Side-chain swaps in a minibinder against a YacP-like NYN domain protein

The target is a YacP-like NYN domain-containing protein from Rubritalea.

Target sequence: MQSILIVDGHSAIFATEYLLQLHRDNPGMARTELHRELTRFQDTSSYAVVLVFDGKGHDRDQPLRGEEDIMVIYSKTGETADTVIERLAARFADKYQLVVASNDRMVLDCVSAFGATPSSIRSMWAMIDHY

Starting binder sequence: MSEEEEEELLDEAEIAFAFLILLREIKRKGGVDDPALVEKLEFFLRKVKPEVVPESFRRRARRAVEEWRRSQ

Folding the sequences together gives this model.
């Protein structure tokens, strides 16, 4: 069964000290570095990675892309990254092994109820380090 | 409900998710070796809007279909 890591991008940046510092200097750089780290994980593991951000004007804010990229999803106007993540879990948690990484307790409780494995951002990095 | 009807009910984020999974399966297999996978790739390419799935992903899907067809 395919394993998927769904990452709350805002949680990841704000909970990871060096990414938060990059974000304060240049938000686009923080997104680019997070994207690079997660791409390496996807390339070295059996996981597929989905990275979710809140998005307005997402074309202007998208990170640089290479070949073999992870999938980055921006929420639409009028919804949030949390809503996107919860909907993905509702649709796909019974078909795949989903790990959802976020620091929002309500998001984690919701996705867990759909059958996804909840993870804090700290736990996400610990999992990635084991690969 | 048919697989096509179910997939037409997906929103944009769900489509992007499904597309990623399909490409990962193809990469793991070392290419497309099943006509059902080709049909599914072509279905997603028809239904996916450019703003939902980046061109790099779409290009990879097209290349995989073309490579399969040349191997037939």

All structures and outcomes described here are computed, and none has been measured in the laboratory.

The first design makes the swap E6W in the binder's first helix, where Glu6 forms a salt bridge with target Lys95. The modelled interaction stays about the same, so the starting binder remains the parent, the best design so far. The binder shifts, and its Trp6 lies against target Glu79, Thr83, Val84 and Arg87. Losses elsewhere, including the bridge from binder Asp11 to target Arg87, may cancel the new packing.

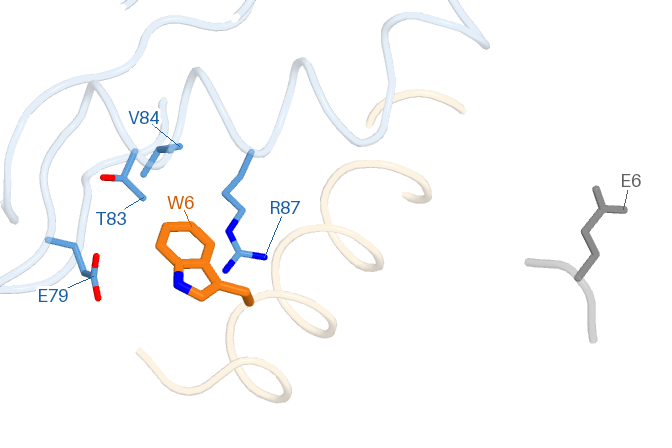
E6W near target Glu79, Thr83, Val84 and Arg87, with the old binder laid onto the new pose, the old side chain gray, the new one orange and target residues blue. Here and below, any dashes link polar atoms that lie close in one sampled model; the text counts only contacts that most of the models share.

R28K changes an arginine in the binder's second helix that only grazes target Gln2. By the score the design is level with the parent, which is kept. Lys28 donates a hydrogen bond to that glutamine, probably gaining little over bonding with water.

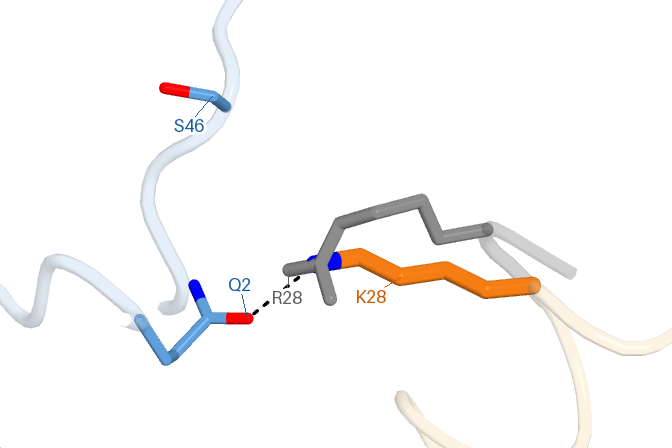
R28K beside target Gln2 and Ser46.

E12D shortens binder Glu12, which sits at the start of the second helix, rests against target Lys76 and pairs with its charge. The swap is predicted to stabilize the complex, and this design becomes the parent. Asp12 makes the same contacts, so these do not explain the gain. A shorter acid may give up less freedom in forming the bridge, and aspartate often suits the beginning of a helix.

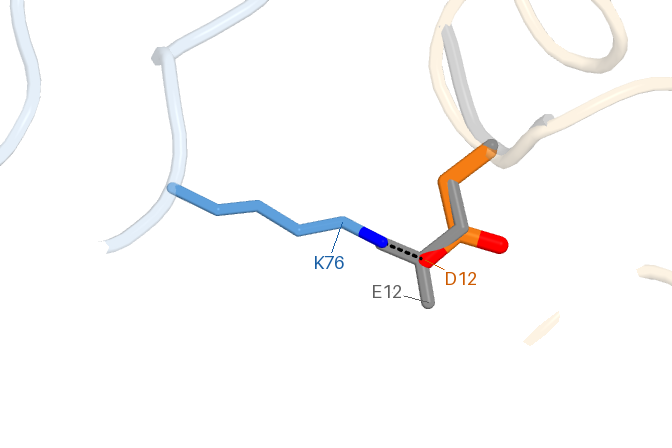
E12D beside target Lys76.

In the adjoining binder loop, D11H replaces the aspartate that bridges to target Arg87. The modelled interaction gets weaker, and Asp11 stays. His11 leans on the arginine and hydrogen bonds to target Glu79, while binder Leu10 leaves target Arg91. A mostly neutral ring seems a poor substitute for a negative charge here.

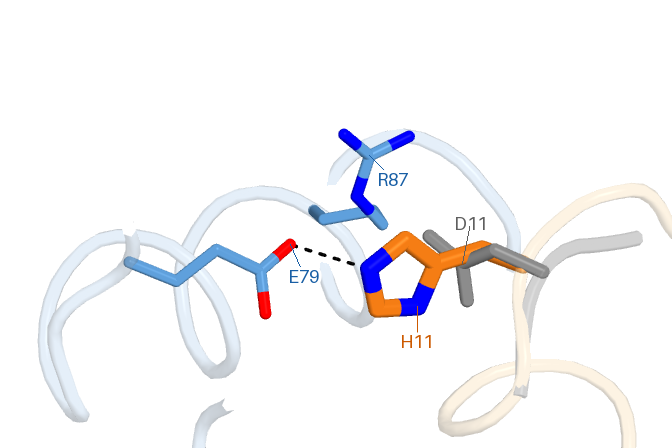
D11H with target Glu79 and Arg87.

R24M alters the binder's second helix, where Arg24 touches target Gln42 and Ala48 and hydrogen bonds to the backbone of target Tyr47. Predicted stability is essentially unchanged, and the swap is not adopted. Met24 keeps the packing without the hydrogen bond, which suggests that this bond contributes little on balance.

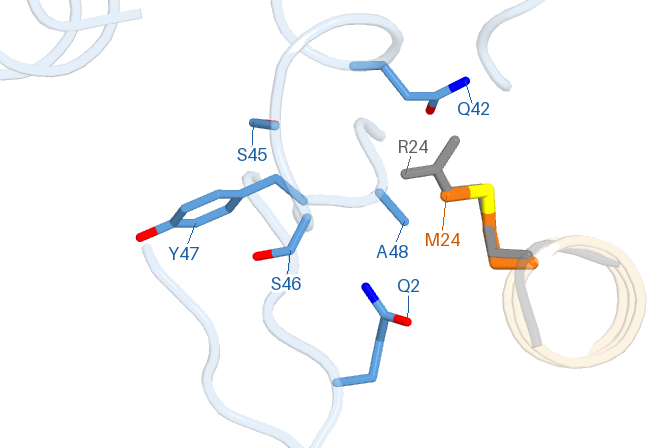
R24M among target residues including Gln42, Tyr47 and Ala48.

E14Q removes the charge of binder Glu14, a second-helix residue that lies against target Arg91 and Phe92 and forms a salt bridge with the arginine. The design is superior by the score and becomes the parent, now carrying E12D/E14Q. Gln14 retains the packing and adds a hydrogen bond to the backbone of target Arg87, although binder Phe17 loses touch with target Ile6. An amide can donate to a backbone carbonyl as a carboxylate cannot, and that bond may be worth more than the charge pair.

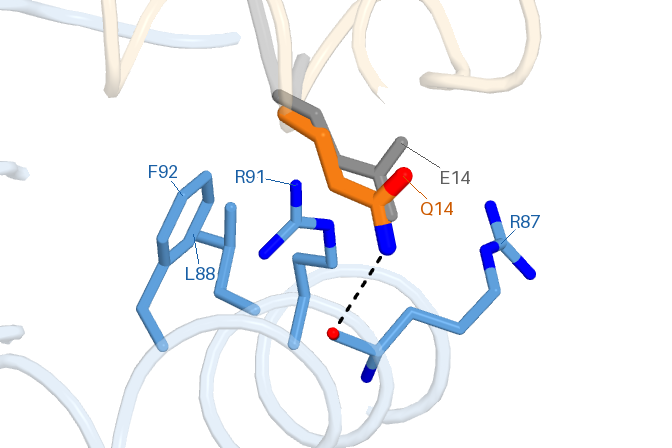
E14Q with target Arg87, Leu88, Arg91 and Phe92.

A16V/R60K changes two binder helices at once. Ala16, in the second, sits against target Met71 and Ile73, and Arg60, in the fourth, bridges to target Glu68. The pair is predicted to destabilize the complex greatly and is discarded. The binder can no longer be placed reliably, so its new contacts are unknown. A branched valine might crowd the target strand, but neither swap is tested alone.

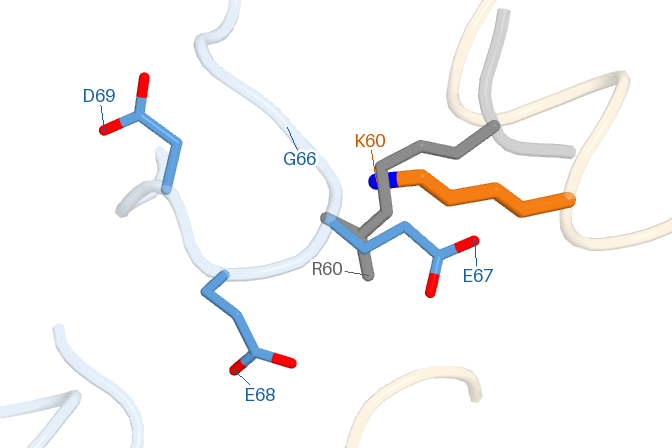
R60K with target Gly66, Glu67, Glu68 and Asp69.

F17L trims binder Phe17, whose ring reaches from the second helix into a hydrophobic patch of target Ile4, Val50, Leu88, Phe92, Tyr96 and Leu98. The modelled interaction holds about steady, and the parent keeps phenylalanine. Leu17 reaches only Ile4, Leu88 and Phe92 of that patch. New contacts nearby, such as binder Gln14 with target Leu88 and binder Ile21 with target Gln2, may compensate.

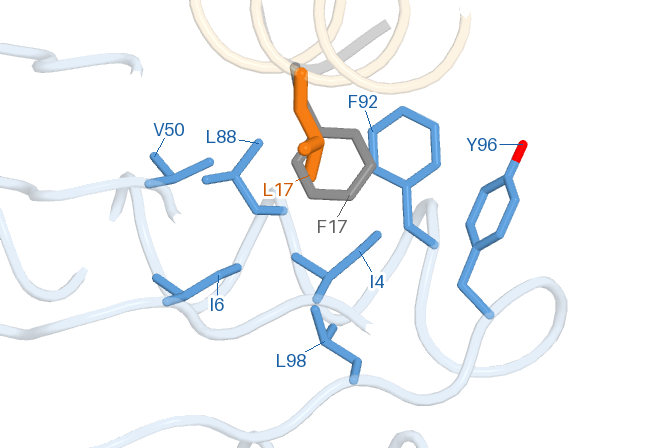
F17L among target Ile4, Ile6, Val50, Leu88, Phe92, Tyr96 and Leu98.

V53F enlarges a binder loop valine that touches target Met71. This design is far inferior by the score and is dropped. Phe53 still meets the methionine, while the bridge from binder Arg60 to target Glu68 disappears. These contacts hardly explain so large an effect, though the ring may be too bulky for the loop to sit as before.

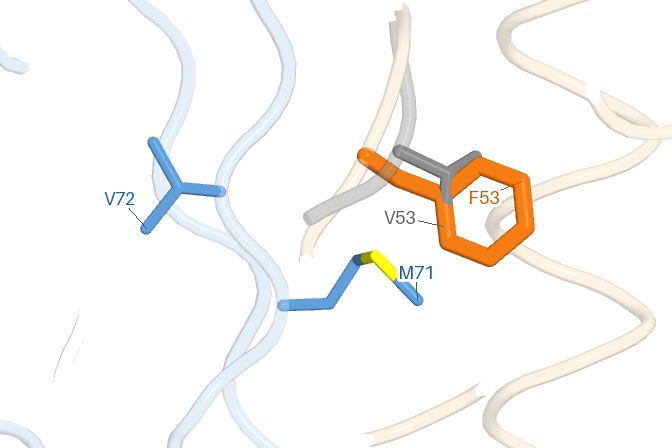
V53F beside target Met71 and Val72.

D12P/Q14E replaces binder Asp12, the partner of target Lys76, and binder Gln14, which bonds to the target's Arg87 backbone and rests on its Arg91 and Phe92. Together the swaps make the modelled interaction weaker, and neither is kept. Pro12 finds no lasting partner, and Glu14 trades the backbone bond for a bridge to target Arg91. Binder Asp11 also comes close to the like charge of target Glu79. Undoing the earlier gain at position 14 probably contributes, but the proline's share cannot be separated.

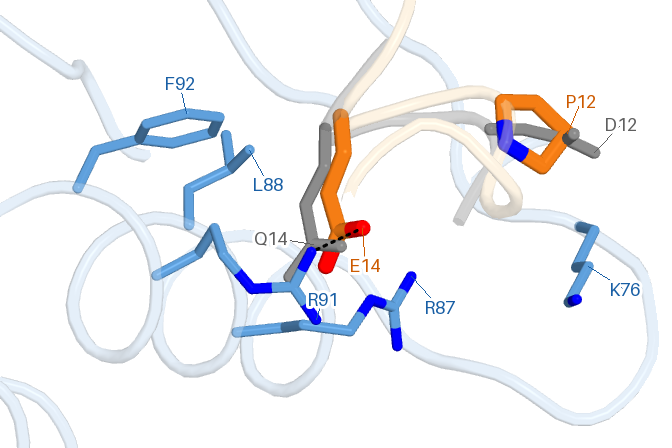
D12P/Q14E with target Lys76, Arg87, Leu88, Arg91 and Phe92.

In K27R/F57M, the binder residues exchanged are Lys27 of the second helix, which pairs with target Glu68, and Phe57 of the fourth, which covers target Asp69, Ile70 and Met71. A large destabilization is predicted, so the parent stands. Arg27 touches the glutamate without a salt bridge, and Met57 misses the isoleucine. Binder Phe17 and Leu20 also lose some packing, and binder Arg60 loses its bridge. Removing the broad ring may loosen this side of the interface, although either swap could be responsible.

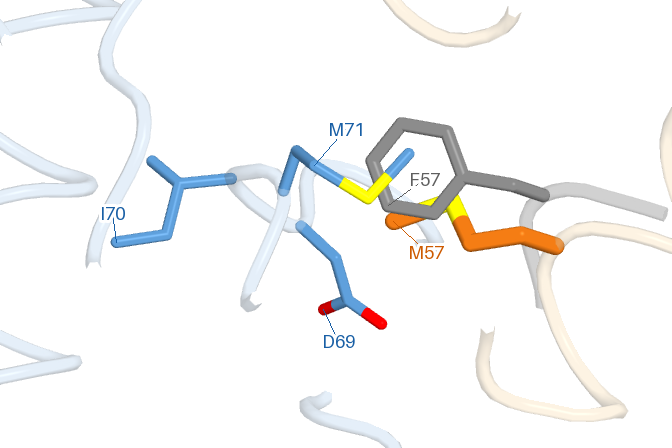
F57M beside target Asp69, Ile70 and Met71.

E6W/L10Q changes two binder residues that meet target Arg91 in the current parent, Glu6 through a salt bridge and the loop residue Leu10 through packing. The result is inferior by the score and is set aside. Neither new side chain settles on the target, and binder Gln14 loses its backbone bond. Leaving the arginine without these partners is a plausible cause. E6W alone is neutral, but in a different parent and pose, so the blame cannot rest firmly on L10Q.

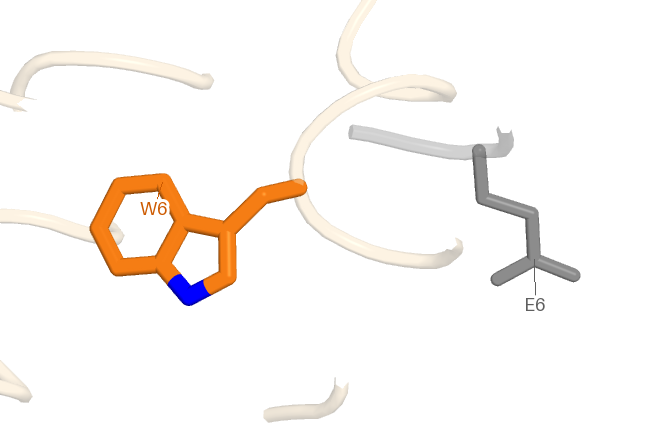
E6W with the old binder laid onto the new pose and no target residue near enough to draw.

Q14V/R24H exchanges binder Gln14 and Arg24, which hydrogen bond to the target backbone at Arg87 and Tyr47, respectively. The modelled interaction gets weaker, and the parent is retained. Val14 still lies on target Arg91 and Phe92, and His24 meets target Gln42 and Ala48, but both backbone bonds are gone. The tolerance of R24M hints that position 14 matters more, without clearing the histidine.

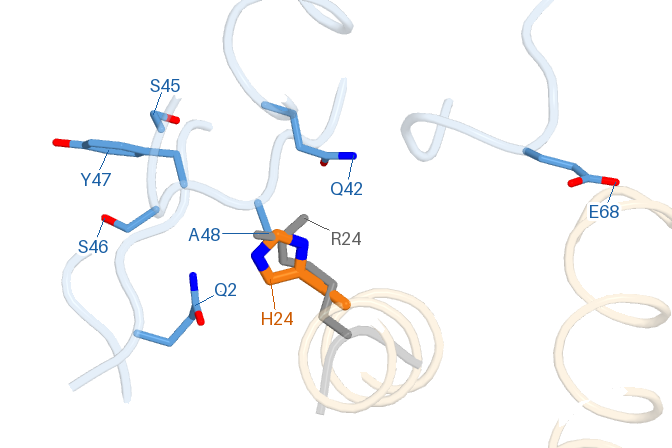
R24H among target residues including Gln42, Tyr47, Ala48 and Glu68.

Q14F puts an aromatic ring in place of the same binder glutamine, with its bond to target Arg87 and its packing against target Arg91 and Phe92. The swap is predicted to destabilize the complex and is not carried forward. Phe14 spreads over those residues and target Leu88, but makes no hydrogen bond, and binder Glu6 and Leu10 lose hold of target Arg91. As with glutamate and valine, packing apparently does not make up for a well-placed donor.

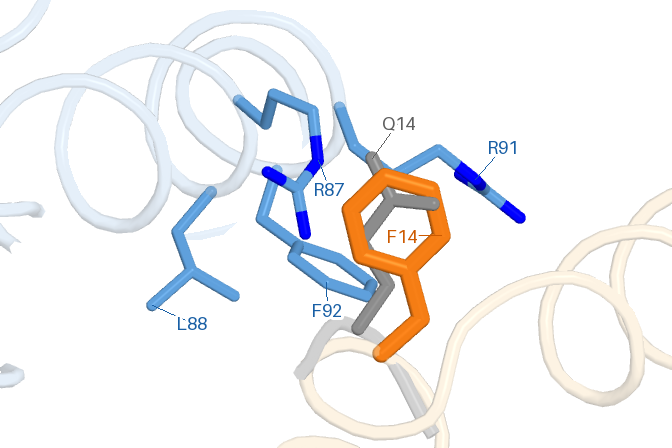
Q14F with target Arg87, Leu88, Arg91 and Phe92.

D12E lengthens the binder acid that bridges to target Lys76, this time with binder Gln14 present. By the score the design is inferior, so Asp12 remains. Glu12 only brushes the lysine, and binder Arg60 loses its bridge to target Glu68. The shorter acid is thus favored in both directions of the swap, perhaps because it holds its charge in place more readily.

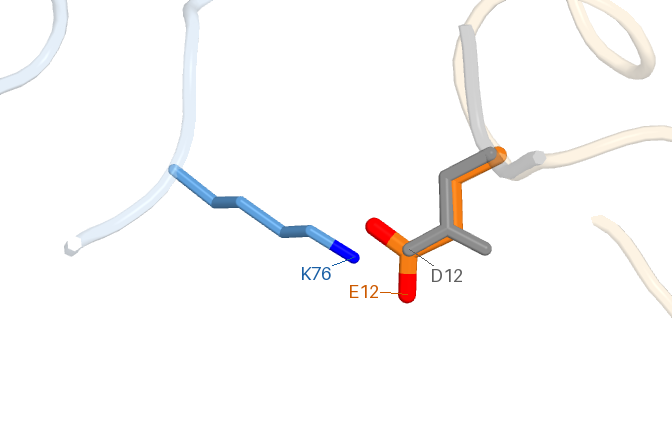
D12E beside target Lys76.

L20M/I26V alters the binder's second helix at Leu20, which contacts target Ala48 and Met71, and at Ile26, which has no persistent contact with the target. The modelled interaction gets stronger, and both swaps are kept. Met20 preserves the old contacts and also reaches target Val50, while Val26 stays off the interface. Binder Pro54 now meets target Met71, and binder Ser56 bonds to the backbone of target Glu68, whose bridges to binder Lys27 and Arg60 are lost. The longer, flexible methionine may fit the hydrophobic strands more closely, but an indirect effect of Val26 cannot be excluded.

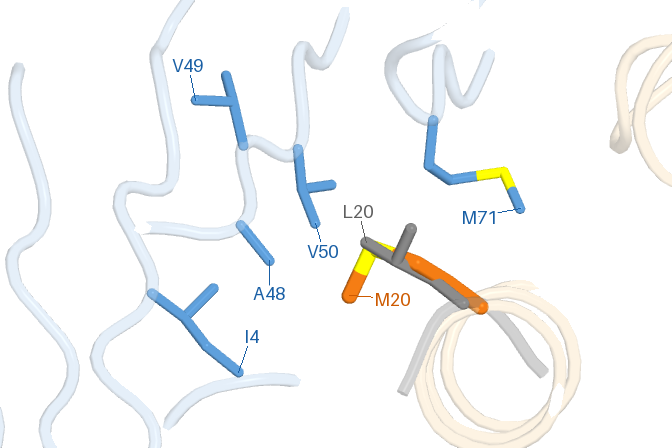
L20M among target Ile4, Ala48, Val49, Val50 and Met71.

This design, E12D/E14Q/L20M/I26V, is the best overall. It is far superior to the starting binder by the score, and its interface is predicted with confidence.

Final binder sequence: MSEEEEEELLDDAQIAFAFMILLREVKRKGGVDDPALVEKLEFFLRKVKPEVVPESFRRRARRAVEEWRRSQ

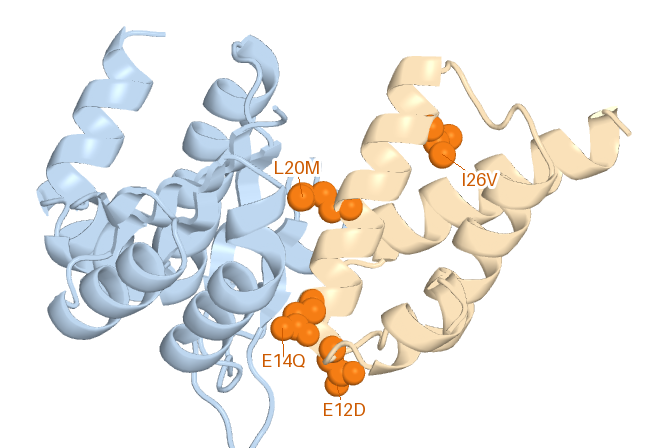
The whole final complex, with the target pale blue, the binder pale orange and the side chains that differ from the start shown as orange spheres.

The predictions favor a binder helix that lays a nonpolar face on this target. Binder Ala13 and Ala16 sit against target Ile73, while binder Phe17, Met20 and Ile21 cover the hydrophobic surface that includes target Val50, Met71, Phe92 and Tyr96. Leucine is tolerated at position 17, as are methionine at 24 and lysine at 28. Alongside, binder Phe57 covers target Asp69 to Met71. The case for Ala16, Met20 and Phe57 rests on their contacts and on paired swaps only.

Near the target's basic residues, the favored binder has an acid at position 11 for Arg87, the short aspartate at 12 for Lys76, and glutamine at 14 to bond to the Arg87 backbone, with its own Leu10 resting on target Arg91. Salt bridges to target Glu68 appear dispensable, since the best design lacks them. The predictions argue against phenylalanine at binder positions 14 and 53, histidine at 11 and glutamate at 12 or 14, and, less certainly, against enlarging binder Ala16 or giving up the ring at position 57.